# A nanobody against an RNA 2',3'-cyclic phosphodiesterase

The nanobody covers a surface of the Alicyclobacillus RNA 2',3'-cyclic phosphodiesterase formed by helices, neighbouring strands and a long loop near the C-terminus. Nothing here has been made or assayed; all structures and binding effects are computed.

Target sequence: MHEAQRGEVQRGEGRRLFFGIALPDTLKQSLGRMQQALQRSGVAAGNWSDPSLFHITVLFLGQRPEEERERLVEAGARAASLASPFELTLGTLGVFERNRILWMGLAENDGMASLRQLHAAVQRAVGALELRDWQLDTRRYQPHLTLARKLDVRTFQALDVPSDIEDAGRGGVRMFPVEQLCLFESTRMAGKLTYPVVKAFPLG

Starting nanobody: QVQLQESGGGLVQAGGSLRLSCAASGNTILIFYMGWYRQAPGKEREFVAGIFIDLTSYADSVKGRFTISRDNAKNTVYLQMNSLKPEDTAVYYCAAQGIRRGSLYWGQGTQVTVSS

In silico complex, binder last:
Amino acid sequence: MHEAQRGEVQRGEGRRLFFGIALPDTLKQSLGRMQQALQRSGVAAGNWSDPSLFHITVLFLGQRPEEERERLVEAGARAASLASPFELTLGTLGVFERNRILWMGLAENDGMASLRQLHAAVQRAVGALELRDWQLDTRRYQPHLTLARKLDVRTFQALDVPSDIEDAGRGGVRMFPVEQLCLFESTRMAGKLTYPVVKAFPLG
Amino acid sequence: QVQLQESGGGLVQAGGSLRLSCAASGNTILIFYMGWYRQAPGKEREFVAGIFIDLTSYADSVKGRFTISRDNAKNTVYLQMNSLKPEDTAVYYCAAQGIRRGSLYWGQGTQVTVSS
Repeated sequence: MHEAQRGEVQRGEGRRLFFGIALPDTLKQSLGRMQQALQRSGVAAGNWSDPSLFHITVLFLGQRPEEERERLVEAGARAASLASPFELTLGTLGVFERNRILWMGLAENDGMASLRQLHAAVQRAVGALELRDWQLDTRRYQPHLTLARKLDVRTFQALDVPSDIEDAGRGGVRMFPVEQLCLFESTRMAGKLTYPVVKAFPLG
Repeated sequence: QVQLQESGGGLVQAGGSLRLSCAASGNTILIFYMGWYRQAPGKEREFVAGIFIDLTSYADSVKGRFTISRDNAKNTVYLQMNSLKPEDTAVYYCAAQGIRRGSLYWGQGTQVTVSS
């Protein structure tokens, strides 16, 4: 018989969903060049994210049955209607050491506050659906943009640059607008990971 | 340590041009952002122009008049300032941002004075 339960169920993985924020294509391309520069400088990782997949996750949903799709779309629309467009500013690189994830952070400014509010709104709207076998993630929301997984943390930590603490809130140069929330599907097409947009929800 | 040195400031008549330079030296390998900021007397320092990797950004007040560019081999950023106005008078500061910390490295500033 076939690879029993998991092989058949996971084929096409068209039901793995998350709410997130898309990035402009030009920013994705520039971050891809940053990945290349990091690699040339000796940073090693087992999996550098494909720049076409760059995003900021708002709420991860995991594998969800198809019958939940319309309810999730309605929840996304409700959450988005409660927010206004805002801007995010890229911050600095960081690491989730236990998970071995290299990420680009976001500046702690008004845009970050708006993002945290959007996350809370999405979390409440989805929670109200009482989805079967889905549990609220109680961990602190740490918005970020993943650049690499299976990071060799030591190679990143070896990049020691001096820092001064100063408020950078004066019109960050790496700002980009957030005008919509997206529901993404995480799936493989011809073996390649892709994140097609199931639905985009204008904010406001 | 990263050191930023501005040059190219001076006195110029309205309508004129200046080209500012900012050279980064020291441990510069992973400086992905450099930019120009300015501070007029009695005002807060404000963003003028910046370059993140290859993406340029400008304050609305300078779009079309100023151009930022970068020589990656020399870790030097330039600000070509055309059609200068008296309100462009300020101390211009170069800034750079490191990869793991949110703070900016600042130069000492160069004075630009535009007379009418």

Residues are numbered sequentially along each chain, not by an antibody scheme. Each mutant is compared with the parent sequence, the best design up to that point.

## 1. L30S and I99R

Combining L30S in CDR1 with I99R in CDR3 is predicted to impair binding. In the parent sequence, binder L30 rests against target L38, S41 and L159, while binder I99 packs against target L93 and L159 and forms a main-chain hydrogen bond with L93. The mutant has no reliable binding mode, plausibly because polar side chains suit these leucine-rich surroundings poorly.

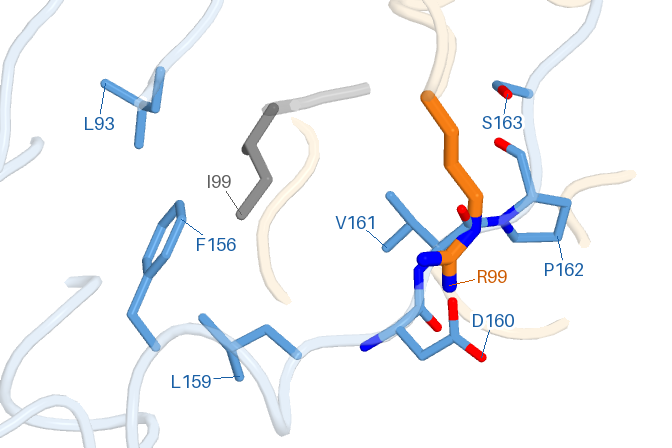
I99R near target L93 and L159, with the mutant overlaid on the parent pose; the old side chain is gray, the new one orange and target residues blue. The close-ups each come from a single predicted structure, whose polar contacts are dashed; the discussion ignores those that don't recur across predictions.

## 2. F32I and Y105S

The mutations F32I (CDR1) and Y105S (CDR3) are predicted to impair binding severely. Binder F32 lies on target helix residues M34 and A37, and binder Y105 touches target S163 and hydrogen-bonds to the P162 backbone. The smaller replacements may not reach these partners, and the mutant cannot be placed with confidence.

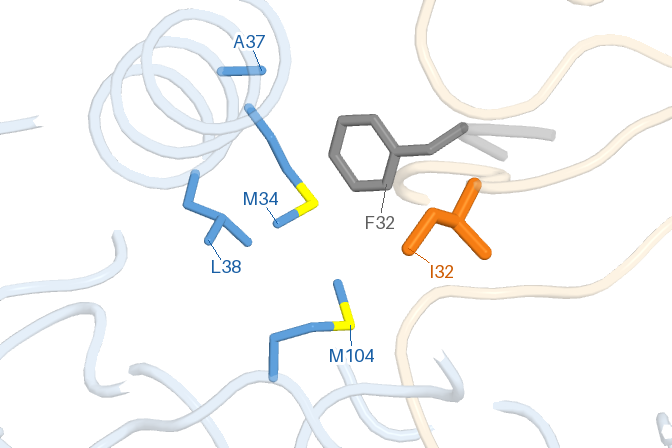
F32I beside target M34, A37 and L38.

## 3. S57V and G102Y

A large loss of binding is predicted for S57V (CDR2) with G102Y (CDR3). Binder S57 only grazes target V173 and R174, as binder G102 does target T92 and A168, yet the mutant has no dependable pose. Light contact evidently does not guarantee room for more bulk.

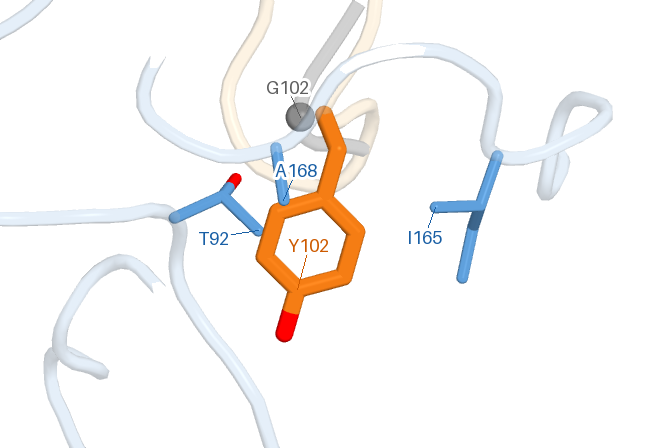
G102Y with target T92, I165 and A168.

## 4. I53V

On its own, I53V in CDR2 is predicted to improve binding. The isoleucine packs against target S30 and M34, whereas the valine keeps only S30. Elsewhere, binder Y33 and F47 gain contact with target G172 and binder Y37 hydrogen-bonds to the target G171 backbone, although binder S103 leaves target I165. Removing a methyl group may let the nanobody settle more comfortably. This mutant becomes the parent sequence.

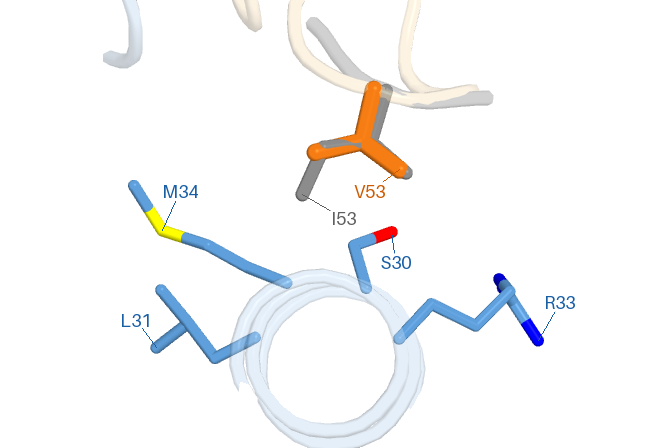
I53V next to target S30, R33 and M34.

## 5. N27S, Y33M and R101F

Together, N27S and Y33M in CDR1 and R101F in CDR3 are predicted to impair binding greatly. Binder S27 lacks the asparagine's hydrogen bond to the target D160 backbone, and binder M33 keeps target V173 but loses G172. Binder residue 101 remains peripheral, moving from target T92 toward V161 and P162. Binder Y37 and Y105 also lose hydrogen bonds, so the damage seems widely spread.

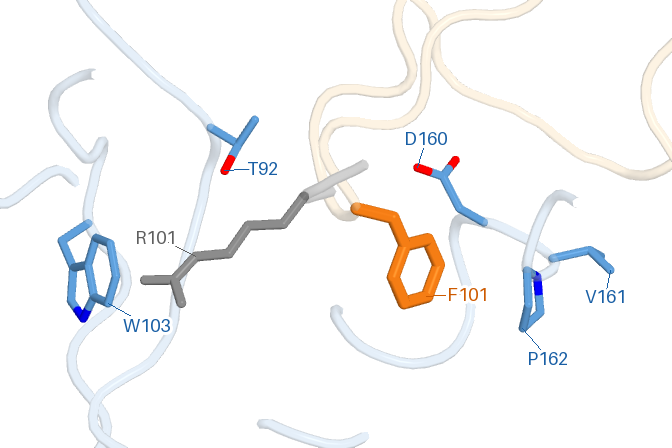
R101F among target T92, D160, V161 and P162.

## 6. T56L and S57I

The CDR2 pair T56L and S57I is also predicted to impair binding sharply. Binder T56 and S57 skim the target's G172–R174 stretch; the new leucine finds no stable partner and the isoleucine only brushes target V173. Added hydrophobic bulk yields no local packing, though these slight contacts do not explain so large a loss.

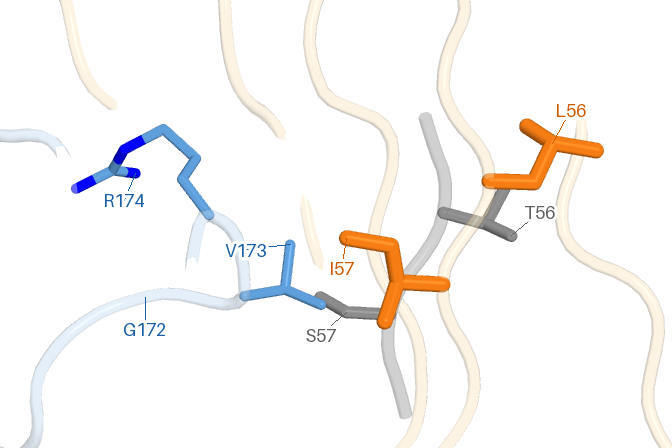
T56L and S57I alongside target G172, V173 and R174.

## 7. L30G, F32Y and L55H

Binding is predicted to suffer badly from L30G and F32Y in CDR1 plus L55H in CDR2. Binder G30 gives up target S41 and L159, and binder Y32 retains target M34 but not A37 or L38. Binder H55 hydrogen-bonds to target T26 and S30 and keeps L27, but loses R174. The nanobody shifts, breaking the main-chain bond between its I99 and target L93. The new polar contacts apparently cannot repay these losses.

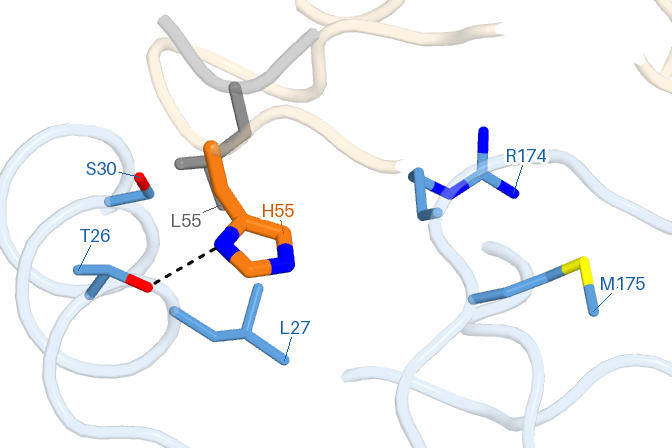
L55H with target T26, L27, S30 and R174.

## 8. I99T

The single CDR3 mutation I99T is predicted to impair binding. Binder I99 packs against target L93, F156 and V161, while the threonine merely grazes P162 and loses the main-chain bond to L93. A nonpolar side chain here probably holds the loop where that bond can form.

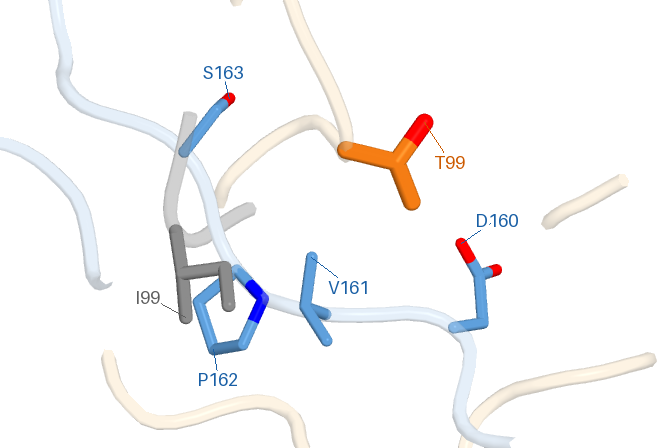
I99T near target D160, V161 and P162, with the parent nanobody overlaid on the mutant's pose.

## 9. I29A and Q97M

With I29A in CDR1 and Q97M in CDR3, binding is predicted to improve. Binder Q97 only skims target T92 and V173, but the flexible, nonpolar methionine packs against both. Binder residue 29 stays marginal, moving from target S41 toward D160–P162, while binder N27 gains a hydrogen bond to the target V161 backbone. Better packing at position 97 is a plausible cause, but neither mutation is examined alone. Both enter the parent sequence.

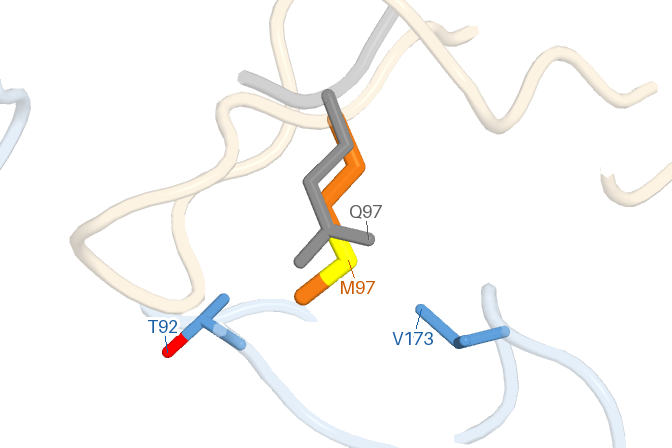
Q97M beside target T92 and V173.

## 10. G98D, I99L and S103T

The CDR3 mutations G98D, I99L and S103T are predicted to improve binding substantially. Binder L99 preserves the packing and main-chain bond with target L93 and exchanges target V161 for M104. Binder T103 touches target I165, as the serine does, and binder D98 is as peripheral as the glycine.

The pose shifts: binder N27 loses hydrogen bonds, but binder A29, F32 and D54 gain packing on target L159, L38 and R33, respectively. The gain may come from this reseating as a whole, and all three mutations join the parent sequence.

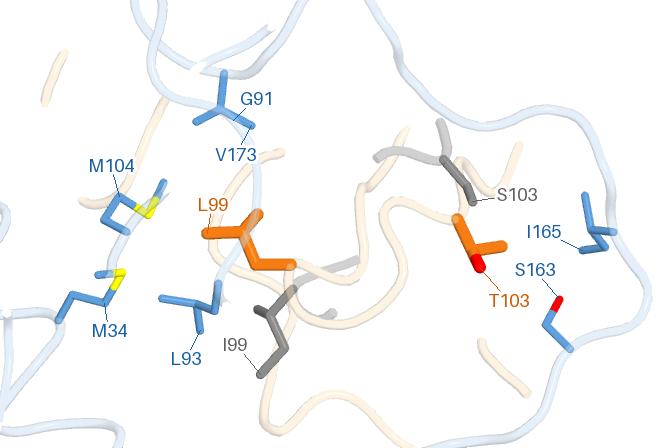
I99L and S103T with target L93, M104 and I165.

## 11. A29Q, D54K and R101W

A mutant carrying A29Q (CDR1), D54K (CDR2) and R101W (CDR3) is predicted to bind far less well. In the parent sequence, binder A29 touches target L159, and binder D54 and R101 form salt bridges with target R33 and D160, respectively. No credible pose remains, perhaps because both charge pairs are removed and the lysine would repel target R33.

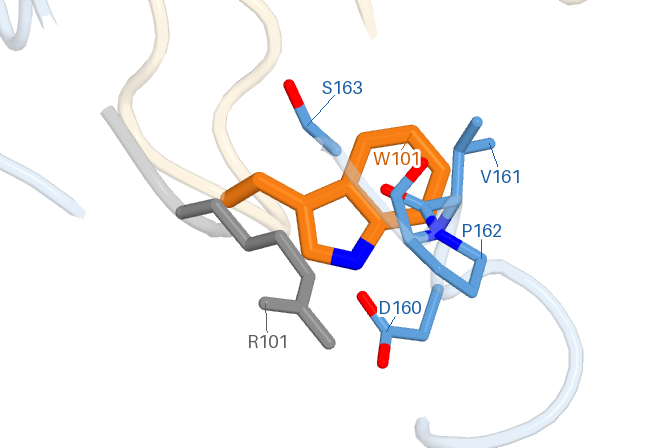
R101W near target D160 and V161, with the mutant overlaid on the parent pose.

## 12. F52Y, T56Y and R101Y

Introducing F52Y and T56Y in CDR2 and R101Y in CDR3 is predicted to impair binding heavily. Binder F52 sits among target L31, M34, L90, M104, V173 and R174, a largely nonpolar pocket that may not accept a hydroxyl group. Binder T56 makes a backbone hydrogen bond with target R174, and binder R101 pairs with target D160. The mutant's placement is uncertain, and any of the tyrosines could be responsible.

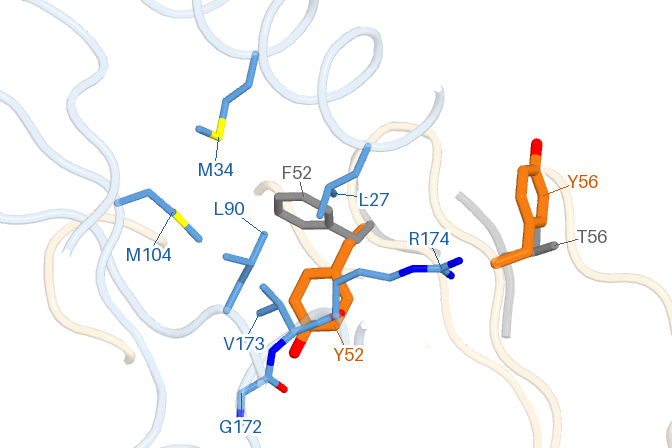
F52Y and T56Y near target M34, L90, M104 and R174, with the mutant overlaid on the parent pose.

## 13. N27F, Y33R and G102N

The combination of N27F and Y33R in CDR1 with G102N in CDR3 is predicted to impair binding markedly. Binder N27 and Y33 lie on target V161 and V173, respectively, and binder G102 skirts target T92 and D167–G169. No trustworthy pose emerges; a charge against valine or crowding at the glycine could each contribute.

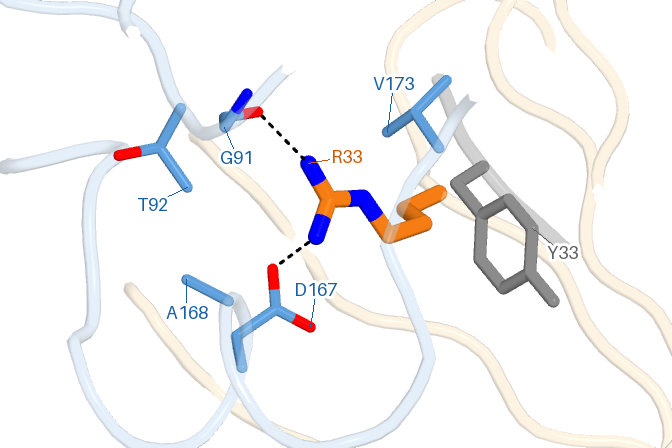
Y33R with target T92, D167 and V173.

## 14. L55T and Y105V

Pairing L55T (CDR2) with Y105V (CDR3) is predicted to cause a steep drop in binding. Binder T55 hydrogen-bonds to target S30 and keeps R174 but loses the leucine's packing on T26 and L27. Binder V105 no longer reaches target I165. Both side chains seem too short, and binder T56 also loses its bond to target R174.

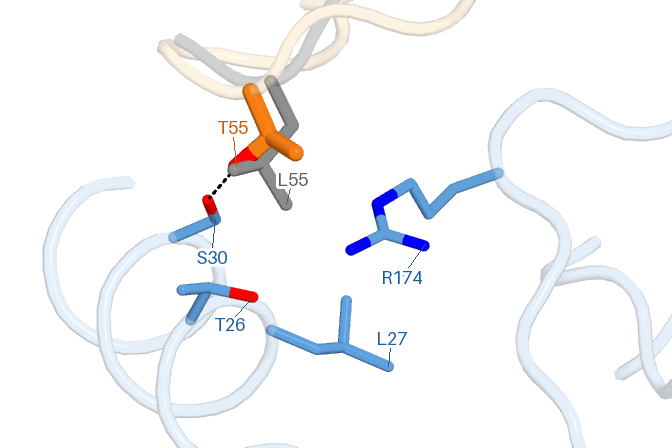
L55T beside target T26, L27, S30 and R174.

## 15. L55V, L99F and L104V

Although all are hydrophobic swaps, L55V in CDR2 with L99F and L104V in CDR3 is predicted to impair binding strongly. Binder F99 keeps the leucine's contacts and adds target M34, G91 and R174, and binder V104 gains packing on target A168. However, binder V55 retains only target T26, and binder A29, T56 and T103 lose contacts. The shorter valine at 55 or a wedging phenylalanine could be the cause.

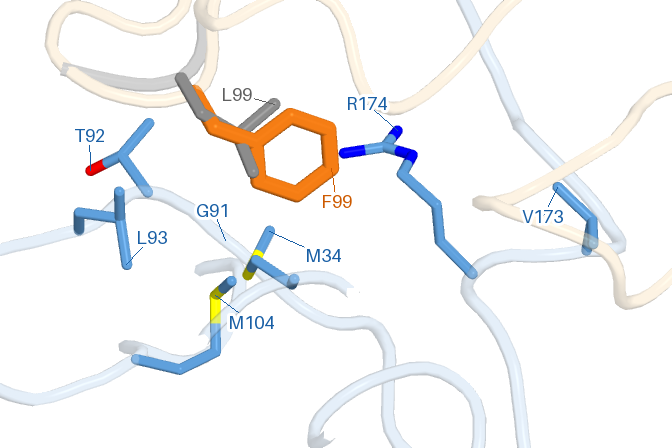
L99F among target M34, G91, L93 and M104.

## 16. G102W

By itself, G102W in CDR3 is predicted to impair binding drastically. The glycine lies lightly against target T92 and D167–G169, and the tryptophan mutant has no convincing pose. The loop probably needs glycine's small size or backbone freedom, consistent with the tyrosine and asparagine mutants at this position.

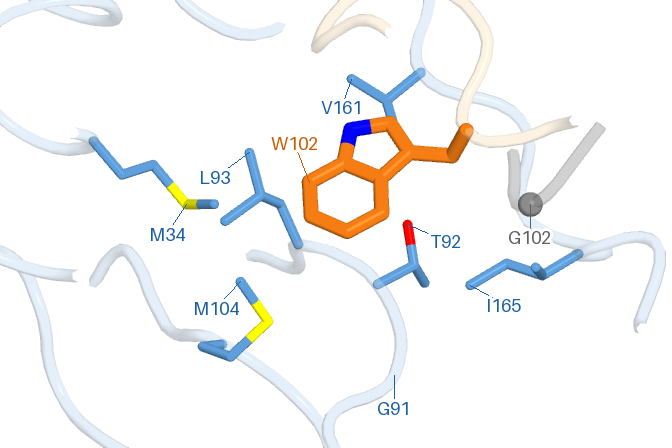
G102W with target T92, L93, M104 and I165.

## What the predictions favor at this surface

The best design is mutant 10, which carries I29A, I53V, Q97M, G98D, I99L and S103T. Its interface is modelled with confidence, and it is predicted to bind much better than the starting nanobody.

Final sequence: QVQLQESGGGLVQAGGSLRLSCAASGNTALIFYMGWYRQAPGKEREFVAGIFVDLTSYADSVKGRFTISRDNAKNTVYLQMNSLKPEDTAVYYCAAMDLRRGTLYWGQGTQVTVSS

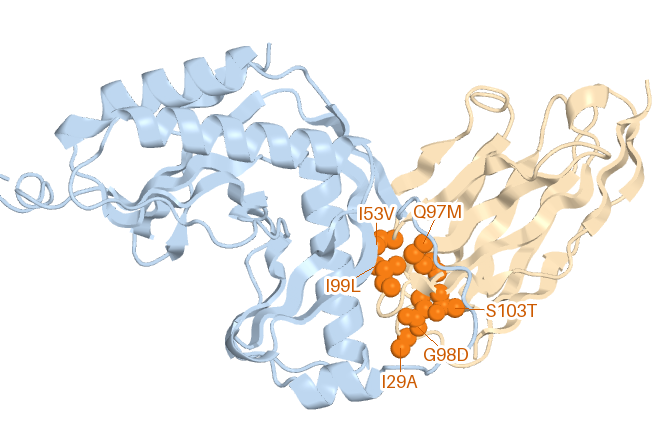
The final complex, with the target pale blue, the nanobody pale orange and side chains that differ from the start as orange spheres.

The predictions favor a hydrophobic centre. Binder F52 fills the pocket around target M34, L90 and M104, while leucine at binder position 99 packs on target L93 and M104 and pairs with the L93 backbone. Binder F32 and L55 cover the target helix, L30 meets target L159, Y33 and M97 meet target V173, and Y105 meets target I165. Around this centre, the favored design has complementary charges: binder D54 against target R33, and binder R101 against target D160.

Single mutations give the clearest guidance for the nanobody: prefer valine to isoleucine at 53, and avoid threonine at 99 and tryptophan at 102. Combined mutations suggest, less firmly, keeping glycine at 102 and avoiding shorter or more polar residues at 30, 32, 55 and 105, added bulk at 56 and 57, and loss of the charges at 54 and 101.